# Editing a nanobody against an actinomycete Zn-ribbon-like protein

A tryptophan set among aliphatic helical residues marks the site examined here, on a conserved Actinomycetes protein containing a Zn-ribbon-like motif. All structures and outcomes came from computation, not from experiment.

Target sequence: MGEADLAELLAFIPRWLAVVDAETPRQRAAELNELLTMSSSHPRLTDHADGGWHIHYRDDDLGLAGVVRAVVSVGTALHLTGRGMDRLSRCALAECGRAYGDFTRAGRQRYCSHACANRDAVRRFRARRAERSG

Starting nanobody: QVQLQESGGGLVQAGGSLRLSCAASAASFIFSIMGWYRQAPGKERAAAAAAHYNGTTYAADSVKGRFTISRDNAKNTVYLQMNSLKPEDTAVYYCAAFNFGPFFGFYWGQGTQVTVSS

Computed backbone of the complex, before any changes:
């Protein structure tokens, strides 16, 4: 990885977080489409030397930054179109704030992990106890 | 579980120096990229300097020659030496740690204020 690749990744990540933070599905799609345009080749069929025909979404000569951008952008699009446009959020635990994809059956995940959910639940429980005893 | 702990911010006169450090806890892997983004009032957050674990570094044009990034991969710690500080360097500096491998994740610190007085 060279400096130019690093610079491209550093510029990409905040733009991907804008997709996570979009307020509506339409805004999210618009932000993601911009990343897809900048990060992907036209979809094309190819029969690479190891056989078989498949769809290819990126240039074969991309540096590491280009590969990461293409995989993340296309992967996000596949997740949202396959699972639902609301399946990408920030962890509800304020001190965490990590972006996560919701792969649960119900689509109601609010925390990036069980650990964050438990930490927030313990906090709320302790706050209610303090209010009652105060 | 991964938490980033920043230190080293503060108030300094123009021409002065500060050294920021950021340690990642609870990670069992080496981050692909560690560095700092900064956000000045009324501006978008942008990368100031960063380092890939293989030794490749980045510095924004506005800080090249003045800011030096380094990292200790064994300690999951990144350092930013900021020299010849200017008032336009005033910003909140956010530690960032990104991984693209099996433990994919983008992690941010809570930010440390750097204020450069003229």
């Amino acid at each position: 990885m060279g400096e130019a690749d690093l610079a491209e990744l550093l510029a990409f990540i905040p733009r991907w977080l804008a997709v996570v933070d979009a307020e509506t599905p339409r805004q999210r799609a618009a932000e993601l489409n911009e990343l897809l345009t900048m990060s992907s080749s036209h979809p094309r069929l190819t029969d690479h030397a190891d056989g078989g025909w498949h769809i290819h979404y990126r240039d074969d000569d991309l540096g590491l930054a280009g590969v990461v951008r293409a995989v993340v952008s296309v992967g996000t699009a596949l997740h949202l179109t396959g699972r639902g446009m609301d399946r990408l959020s920030r962890c509800a635990l304020a001190e965490c704030g990590r972006a996560y994809g919701d792969f649960t059956r119900a689509g109601r995940q609010r925390y990036c992990s069980h650990a964050c959910a438990n930490r927030d639940a313990v906090r709320r429980f302790r706050a209610r106890r303090a209010e009652r005893s105060g | 579980q991964v938490q980033l702990q920043e230190s080293g911010g503060g108030l300094v006169q123009a021409g002065g120096s500060l050294r920021l450090s950021c340690a990642a806890s609870a990670a069992s892997f080496i981050f692909s990229i560690m560095g700092w983004y900064r956000q000045a009032p009324g501006k978008e957050r942008a990368a100031a300097a960063a380092a890939h674990y293989n030794g490749t570094t980045y510095a924004a044009d506005s800080v090249k020659g003045r800011f030096t990034i380094s990292r200790d991969n064994a300690k999951n710690t990144v350092y930013l030496q900021m020299n010849s500080l200017k008032p336009e360097d005033t910003a909140v500096y956010y530690c960032a740690a990104f991984n693209f491998g099996p433990f994919f994740g983008f992690y941010w610190g809570q930010g440390t204020q750097v204020t450069v007085s003229s």

Numbering is sequential along each chain and follows no antibody scheme. Each candidate was made from, and compared with, the working design, the best nanobody so far. Edited positions always belong to the binder.

## Leu102 and Glu106

The first candidate carried leucine in place of Pro102 and glutamate in place of Phe106, both in CDR3. The proline had no stable partner, while the phenylalanine touched target Ile13 and Trp16. Predicted binding was improved, and both edits were kept.

Leu102 met target Gly75 and Phe103. Glu106 touched target Leu17, formed a salt bridge with Arg90 and hydrogen-bonded to the Ala99 backbone. The binder's own Phe103 gained target Trp16, Thr76 and His79. Charge pairing, added packing or both may have helped.

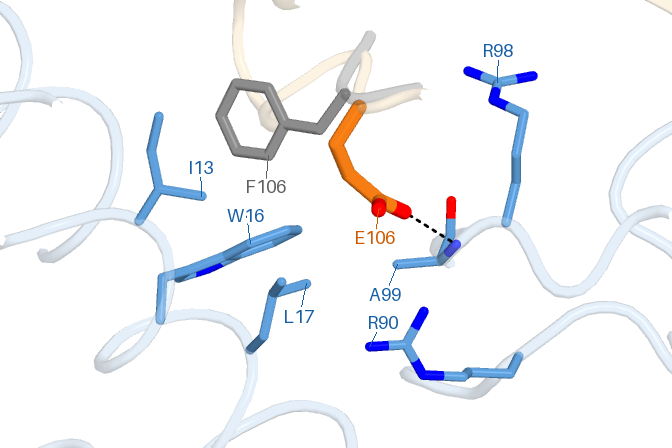
Glutamate (orange) in place of Phe106 (gray), with target Ile13, Trp16, Leu17, Arg90 and Ala99 in blue. Dashes in these pictures mark polar contacts in a single prediction; only those that persist from model to model count as bonds in the text.

## Leu104

Leucine in place of Phe104 removed a CDR3 ring lying against target Phe12, Ile13, Trp16, Val68 and Val72. This improved predicted binding and was carried forward. Leu104 contacted target Ile13, Trp16 and Leu17, and binder Phe100 reached Ile13. The smaller hydrophobe perhaps let the loop settle better.

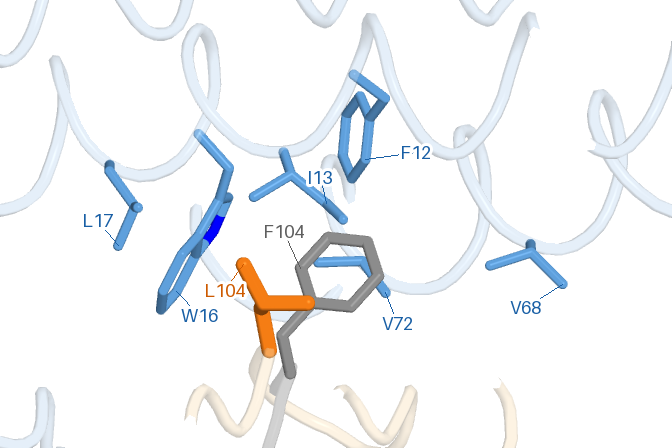
Leucine in place of Phe104, with target Ile13, Trp16 and Leu17.

## Phe58 and Gly104

Next came phenylalanine in place of Tyr58 (CDR2) and glycine in place of Leu104. The tyrosine covered target Glu3, Leu6, Ala7 and Leu10, and the leucine Ile13, Trp16 and Leu17. Predicted binding was reduced. Phe58 lost Glu3, Gly104 made backbone hydrogen bonds to target Arg98 and Ala99, and the Arg90 salt bridge disappeared. Losing a hydrophobic anchor may have displaced CDR3, though neither edit was isolated.

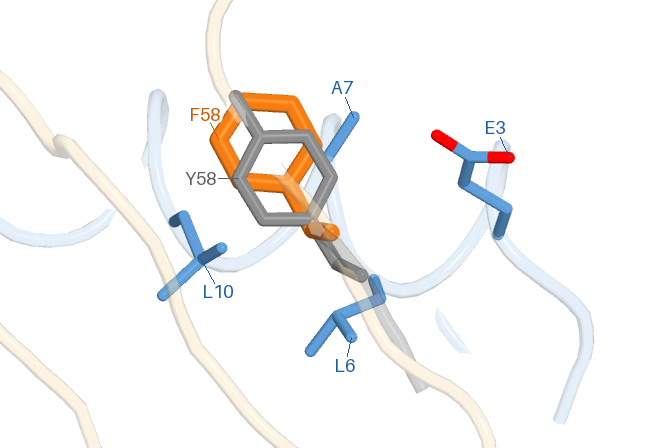
Phenylalanine in place of Tyr58, with target Glu3, Leu6, Ala7 and Leu10.

## Asp106

Aspartate in place of Glu106 shortened the side chain facing target Leu17 and Arg90. With predicted binding essentially unchanged, glutamate stayed. Aspartate preserved both contacts and bonded to the target Ala99 backbone, suggesting that charge mattered more than length.

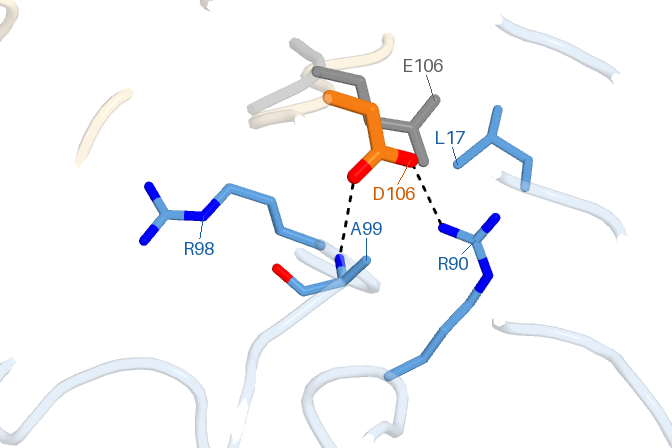
Aspartate in place of Glu106, with target Leu17, Arg90 and Ala99.

## Lys59 and Asn102

This candidate had lysine in place of Ala59 (CDR2), which grazed target Glu3, and asparagine in place of Leu102, which touched target Gly75 and Phe103. Predicted binding held level, and neither edit was kept. Lys59 found no lasting partner, Asn102 only brushed the target, and binder Lys64 lost its salt bridge to Glu3. The contacts did not explain this tolerance.

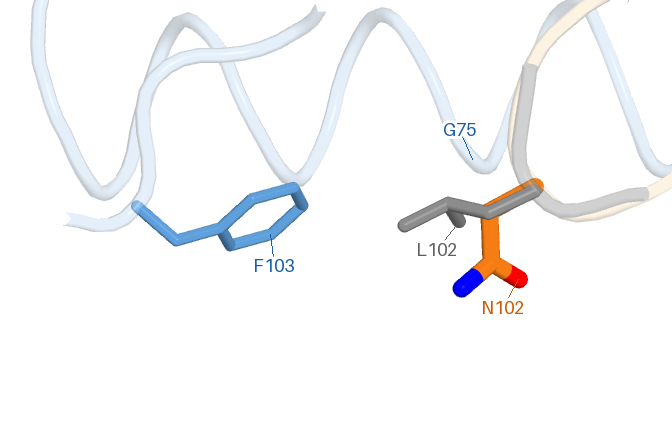
Asparagine in place of Leu102, with target Gly75 and Phe103.

## Met33 and Leu101

Methionine in place of Ile33 (CDR1) accompanied leucine in place of Gly101 (CDR3). The isoleucine rested on target Leu6 and Leu9, and the glycine skimmed Val72. Predicted binding was greatly reduced. Met33 added target Leu10, but Leu101 made no stable contact and Glu106 lost Leu17 and Arg90. The loop may need glycine's conformational freedom, although methionine could also be responsible.

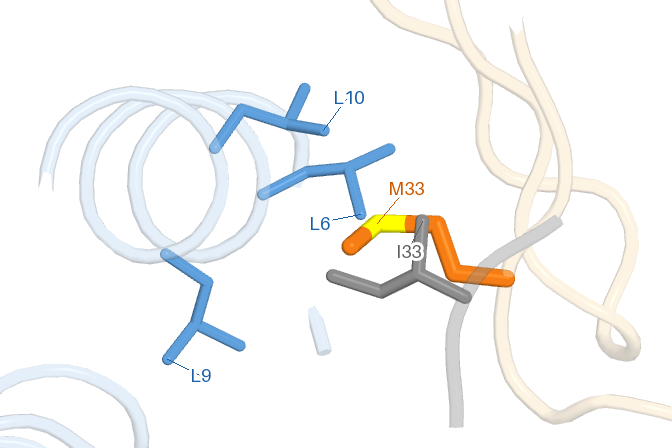
Methionine in place of Ile33, with target Leu6, Leu9 and Leu10.

## Asn58 and Tyr106

Asparagine in place of Tyr58 and tyrosine in place of Glu106 altered the partners of the target's first helix and of Arg90, respectively. The pair sharply reduced predicted binding. Asn58 kept its neighbours and hydrogen-bonded to target Glu3. Tyr106 spread over target Trp16, Leu17, Arg98 and Ala99 and hydrogen-bonded to Arg90. These neutral contacts apparently could not replace the salt bridge, the ring at 58, or both.

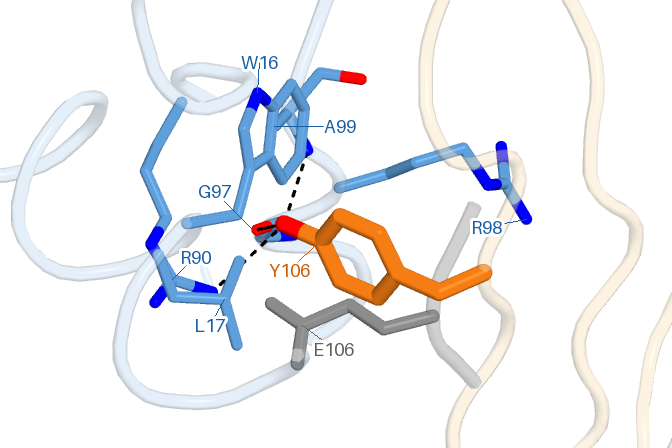
Tyrosine in place of Glu106, with target Trp16, Leu17, Arg90 and Arg98.

## Met54 and Asp107

The edits were methionine in place of Asn54 (CDR2), which grazed target Met1, and aspartate in place of Tyr107 (CDR3), which lay against Arg98. Predicted binding was reduced. Met54 lacked a stable partner, while Asp107 formed a salt bridge with Arg98. That ion pair was possibly worth less than the aromatic packing it replaced.

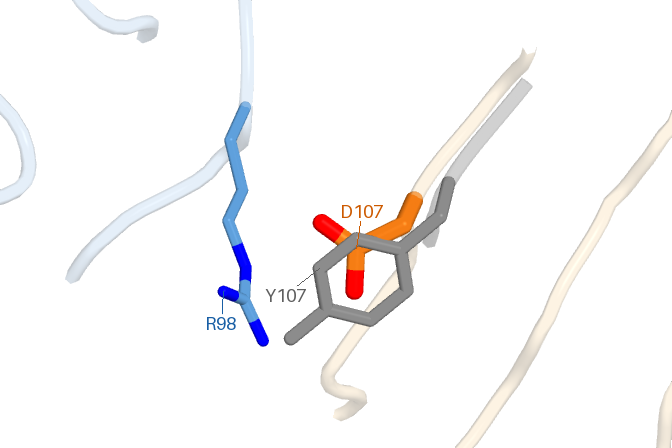
Aspartate in place of Tyr107, with target Arg98.

## Gly98 and Ile100

Glycine in place of Phe98 and isoleucine in place of Phe100 changed two CDR3 rings. Both touched target Ile13, and Phe100 also reached Leu9, Val68 and Val72. A large reduction in predicted binding followed. The nanobody shifted, leaving Gly98 unengaged and Ile100 on target Met1 and Leu9. One or both rings probably helped seat the loop against the helices.

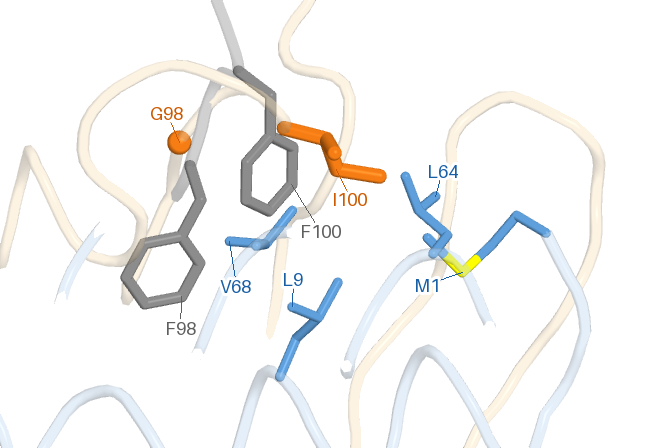
Glycine and isoleucine in place of Phe98 and Phe100, with target Met1, Leu9 and Val68, and the earlier binder overlaid on the new pose.

## Asn58 and Val106

Asparagine in place of Tyr58, on the target's first helix, was now paired with valine in place of Glu106, the partner of Leu17 and Arg90. Predicted binding was strongly reduced. Asn58 missed target Leu10 and Val106 retained only Leu17, so lost packing and lost charge may both have contributed.

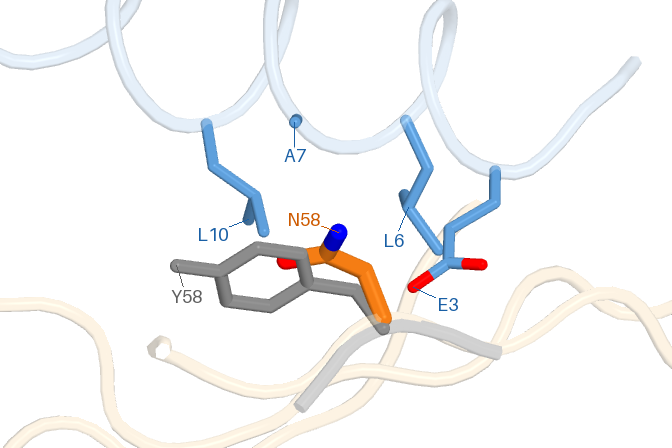
Asparagine in place of Tyr58, with target Glu3, Leu6, Ala7 and Leu10.

## Glu104

Glutamate in place of Leu104 changed the residue facing target Ile13, Trp16 and Leu17. This single edit greatly reduced predicted binding. Glu104 left that patch and merely brushed target Arg98, probably because burying a carboxylate among nonpolar groups is costly.

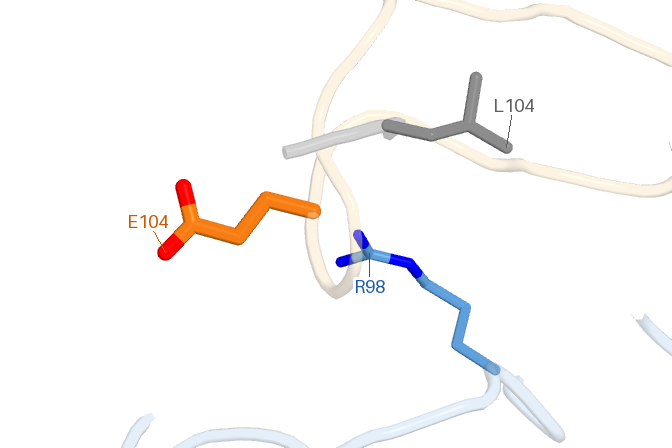
Glutamate in place of Leu104, with target Arg98 and the earlier binder overlaid on the new pose.

## Ile51 and Leu106

Isoleucine in place of Ala51 (CDR2), which skimmed target Leu6, joined leucine in place of Glu106, which engaged Leu17 and Arg90. Predicted binding was much reduced. Ile51 remained marginal, while Leu106 touched target Ile13 and Leu17. Hydrophobic packing seemed a poor substitute for the salt bridge.

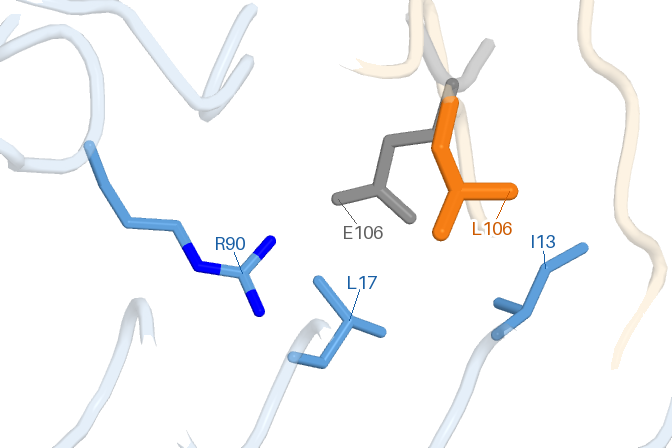
Leucine in place of Glu106, with target Ile13, Leu17 and Arg90.

## Leu54 and Ser106

This candidate combined leucine in place of Asn54, near target Met1, with serine in place of Glu106, against Leu17 and Arg90. It showed greatly reduced predicted binding. Leu54 found no partner, and Ser106 only grazed target Leu17 and Arg98. The missing carboxylate was again the likely cause.

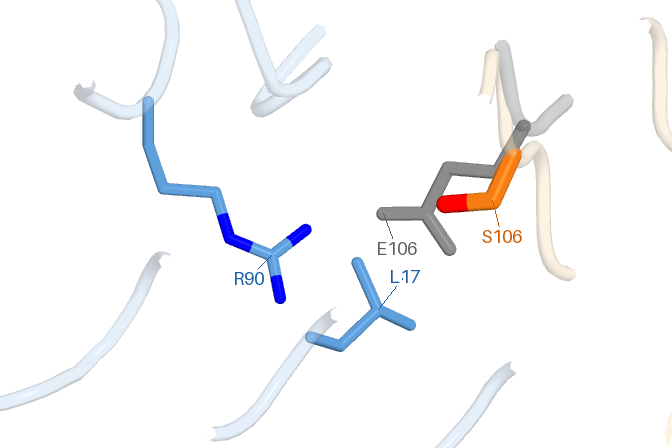
Serine in place of Glu106, with target Leu17 and Arg90.

## Asp54

Aspartate in place of Asn54 put a charge where the binder lightly touched target Met1. Predicted binding was about unchanged, and the working design stood. Asp54 hydrogen-bonded to the Met1 backbone, a gain perhaps offset by the cost of shedding water.

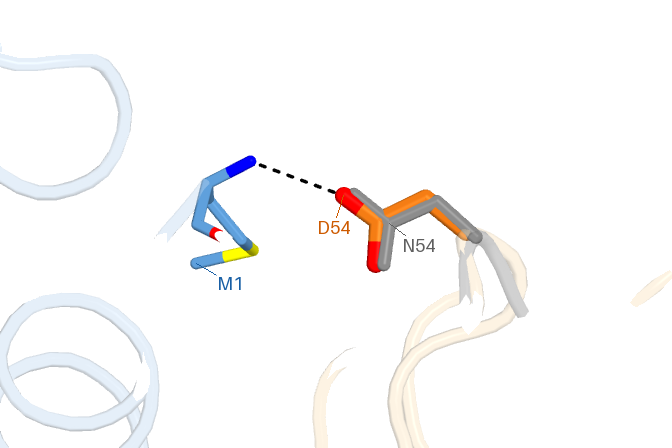
Aspartate in place of Asn54, with target Met1.

## Asp54 and Val104

Aspartate in place of Asn54, beside target Met1, returned with valine in place of Leu104, which touched Ile13, Trp16 and Leu17. Predicted binding was improved, and both edits entered the working design. Asp54 bonded to Met1 as before, Val104 kept Ile13 and Trp16, and binder Phe103 gained target Leu88. Since aspartate alone had changed little, valine probably helped, alone or with it, perhaps by giving the adjacent ring room.

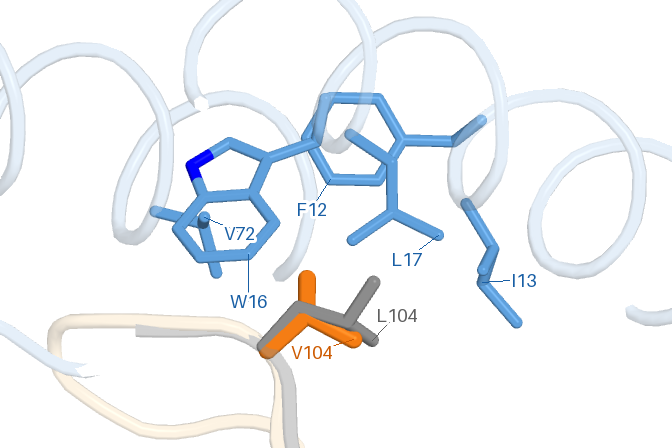
Valine in place of Leu104, with target Ile13, Trp16 and Leu17.

## Leu100 and Pro101

Leucine in place of Phe100 came with proline in place of Gly101. The ring spanned target Leu9, Ile13, Val68 and Val72, and the glycine skimmed Val71 and Val72. Predicted binding was sharply reduced. Leu100 held only Leu9, and Pro101 had no stable contact. Shorter reach, a stiffer backbone or both could account for this.

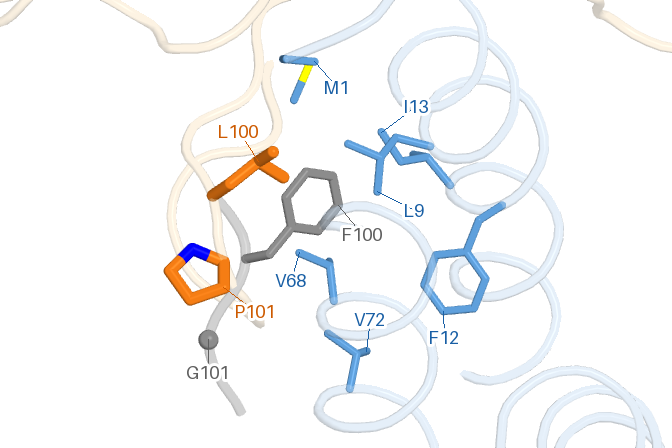
Leucine and proline in place of Phe100 and Gly101, with target Leu9, Ile13, Val68 and Val72.

## Leu98 and Val102

The edits were leucine in place of Phe98, on target Ile13, and valine in place of Leu102, on target Gly75 and Phe103. They left predicted binding much the same and were not retained. Leu98 kept Ile13 and Val102 kept only Gly75, suggesting that smaller hydrophobes sufficed.

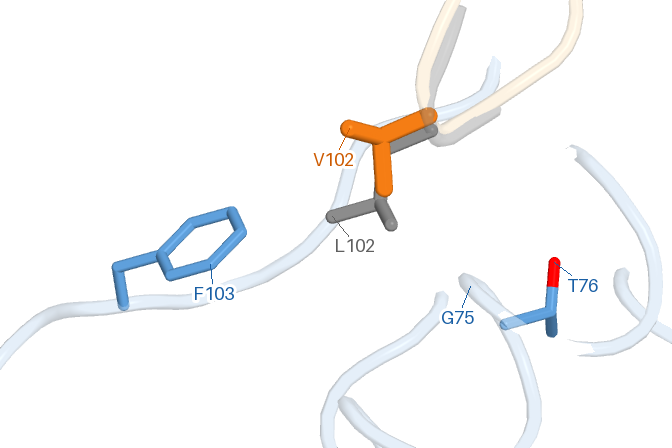
Valine in place of Leu102, with target Gly75, Thr76 and Phe103.

## Met58 and Trp103

Methionine in place of Tyr58, on the target's first helix, accompanied tryptophan in place of Phe103 (CDR3). That phenylalanine sat among target Trp16, Thr76, His79, Leu88, Gly101 and Phe103. Predicted binding was greatly reduced. Met58 preserved the tyrosine's contacts, whereas Trp103 held none, suggesting that the indole was too large for the pocket.

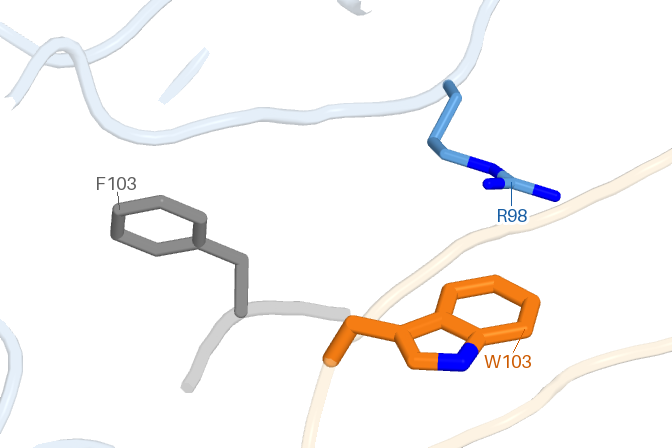
Tryptophan in place of binder Phe103, with target Arg98 and the earlier binder overlaid on the new pose.

## The resulting design

The best design carried Asp54, Leu102, Val104 and Glu106. Its predicted binding was greatly improved over the start, and its interface was modelled with confidence.

Final nanobody: QVQLQESGGGLVQAGGSLRLSCAASAASFIFSIMGWYRQAPGKERAAAAAAHYDGTTYAADSVKGRFTISRDNAKNTVYLQMNSLKPEDTAVYYCAAFNFGLFVGEYWGQGTQVTVSS

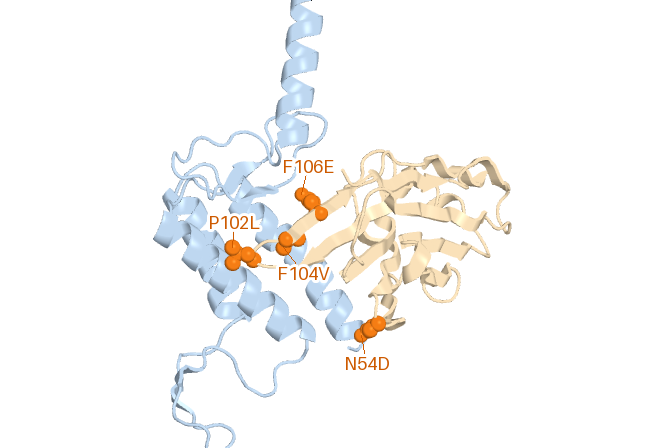
The final complex, with the target pale blue, the binder pale orange and the changed side chains as orange spheres.

## What the predictions favor

The predictions favored a hydrophobic CDR3 with one well-placed acid. Binder Phe100 spanned two target helices, binder Phe103 filled the pocket beside target Trp16, and a compact aliphatic residue at 104 covered Ile13 and Trp16. Glutamate or aspartate at 106 paired with target Arg90, and every candidate that removed this charge fared far worse, though each carried another edit. Binder Ile33, Thr56 and Tyr58 lined the target's N-terminal stretch, while Tyr107 rested on Arg98. Positions 98 and 102 tolerated smaller hydrophobes.

The clearest thing to avoid was an acid at 104. Paired edits also argued, less directly, against a neutral residue at 106, glycine at 104, tryptophan at 103, and replacing Tyr58, Phe100, Gly101 or Tyr107.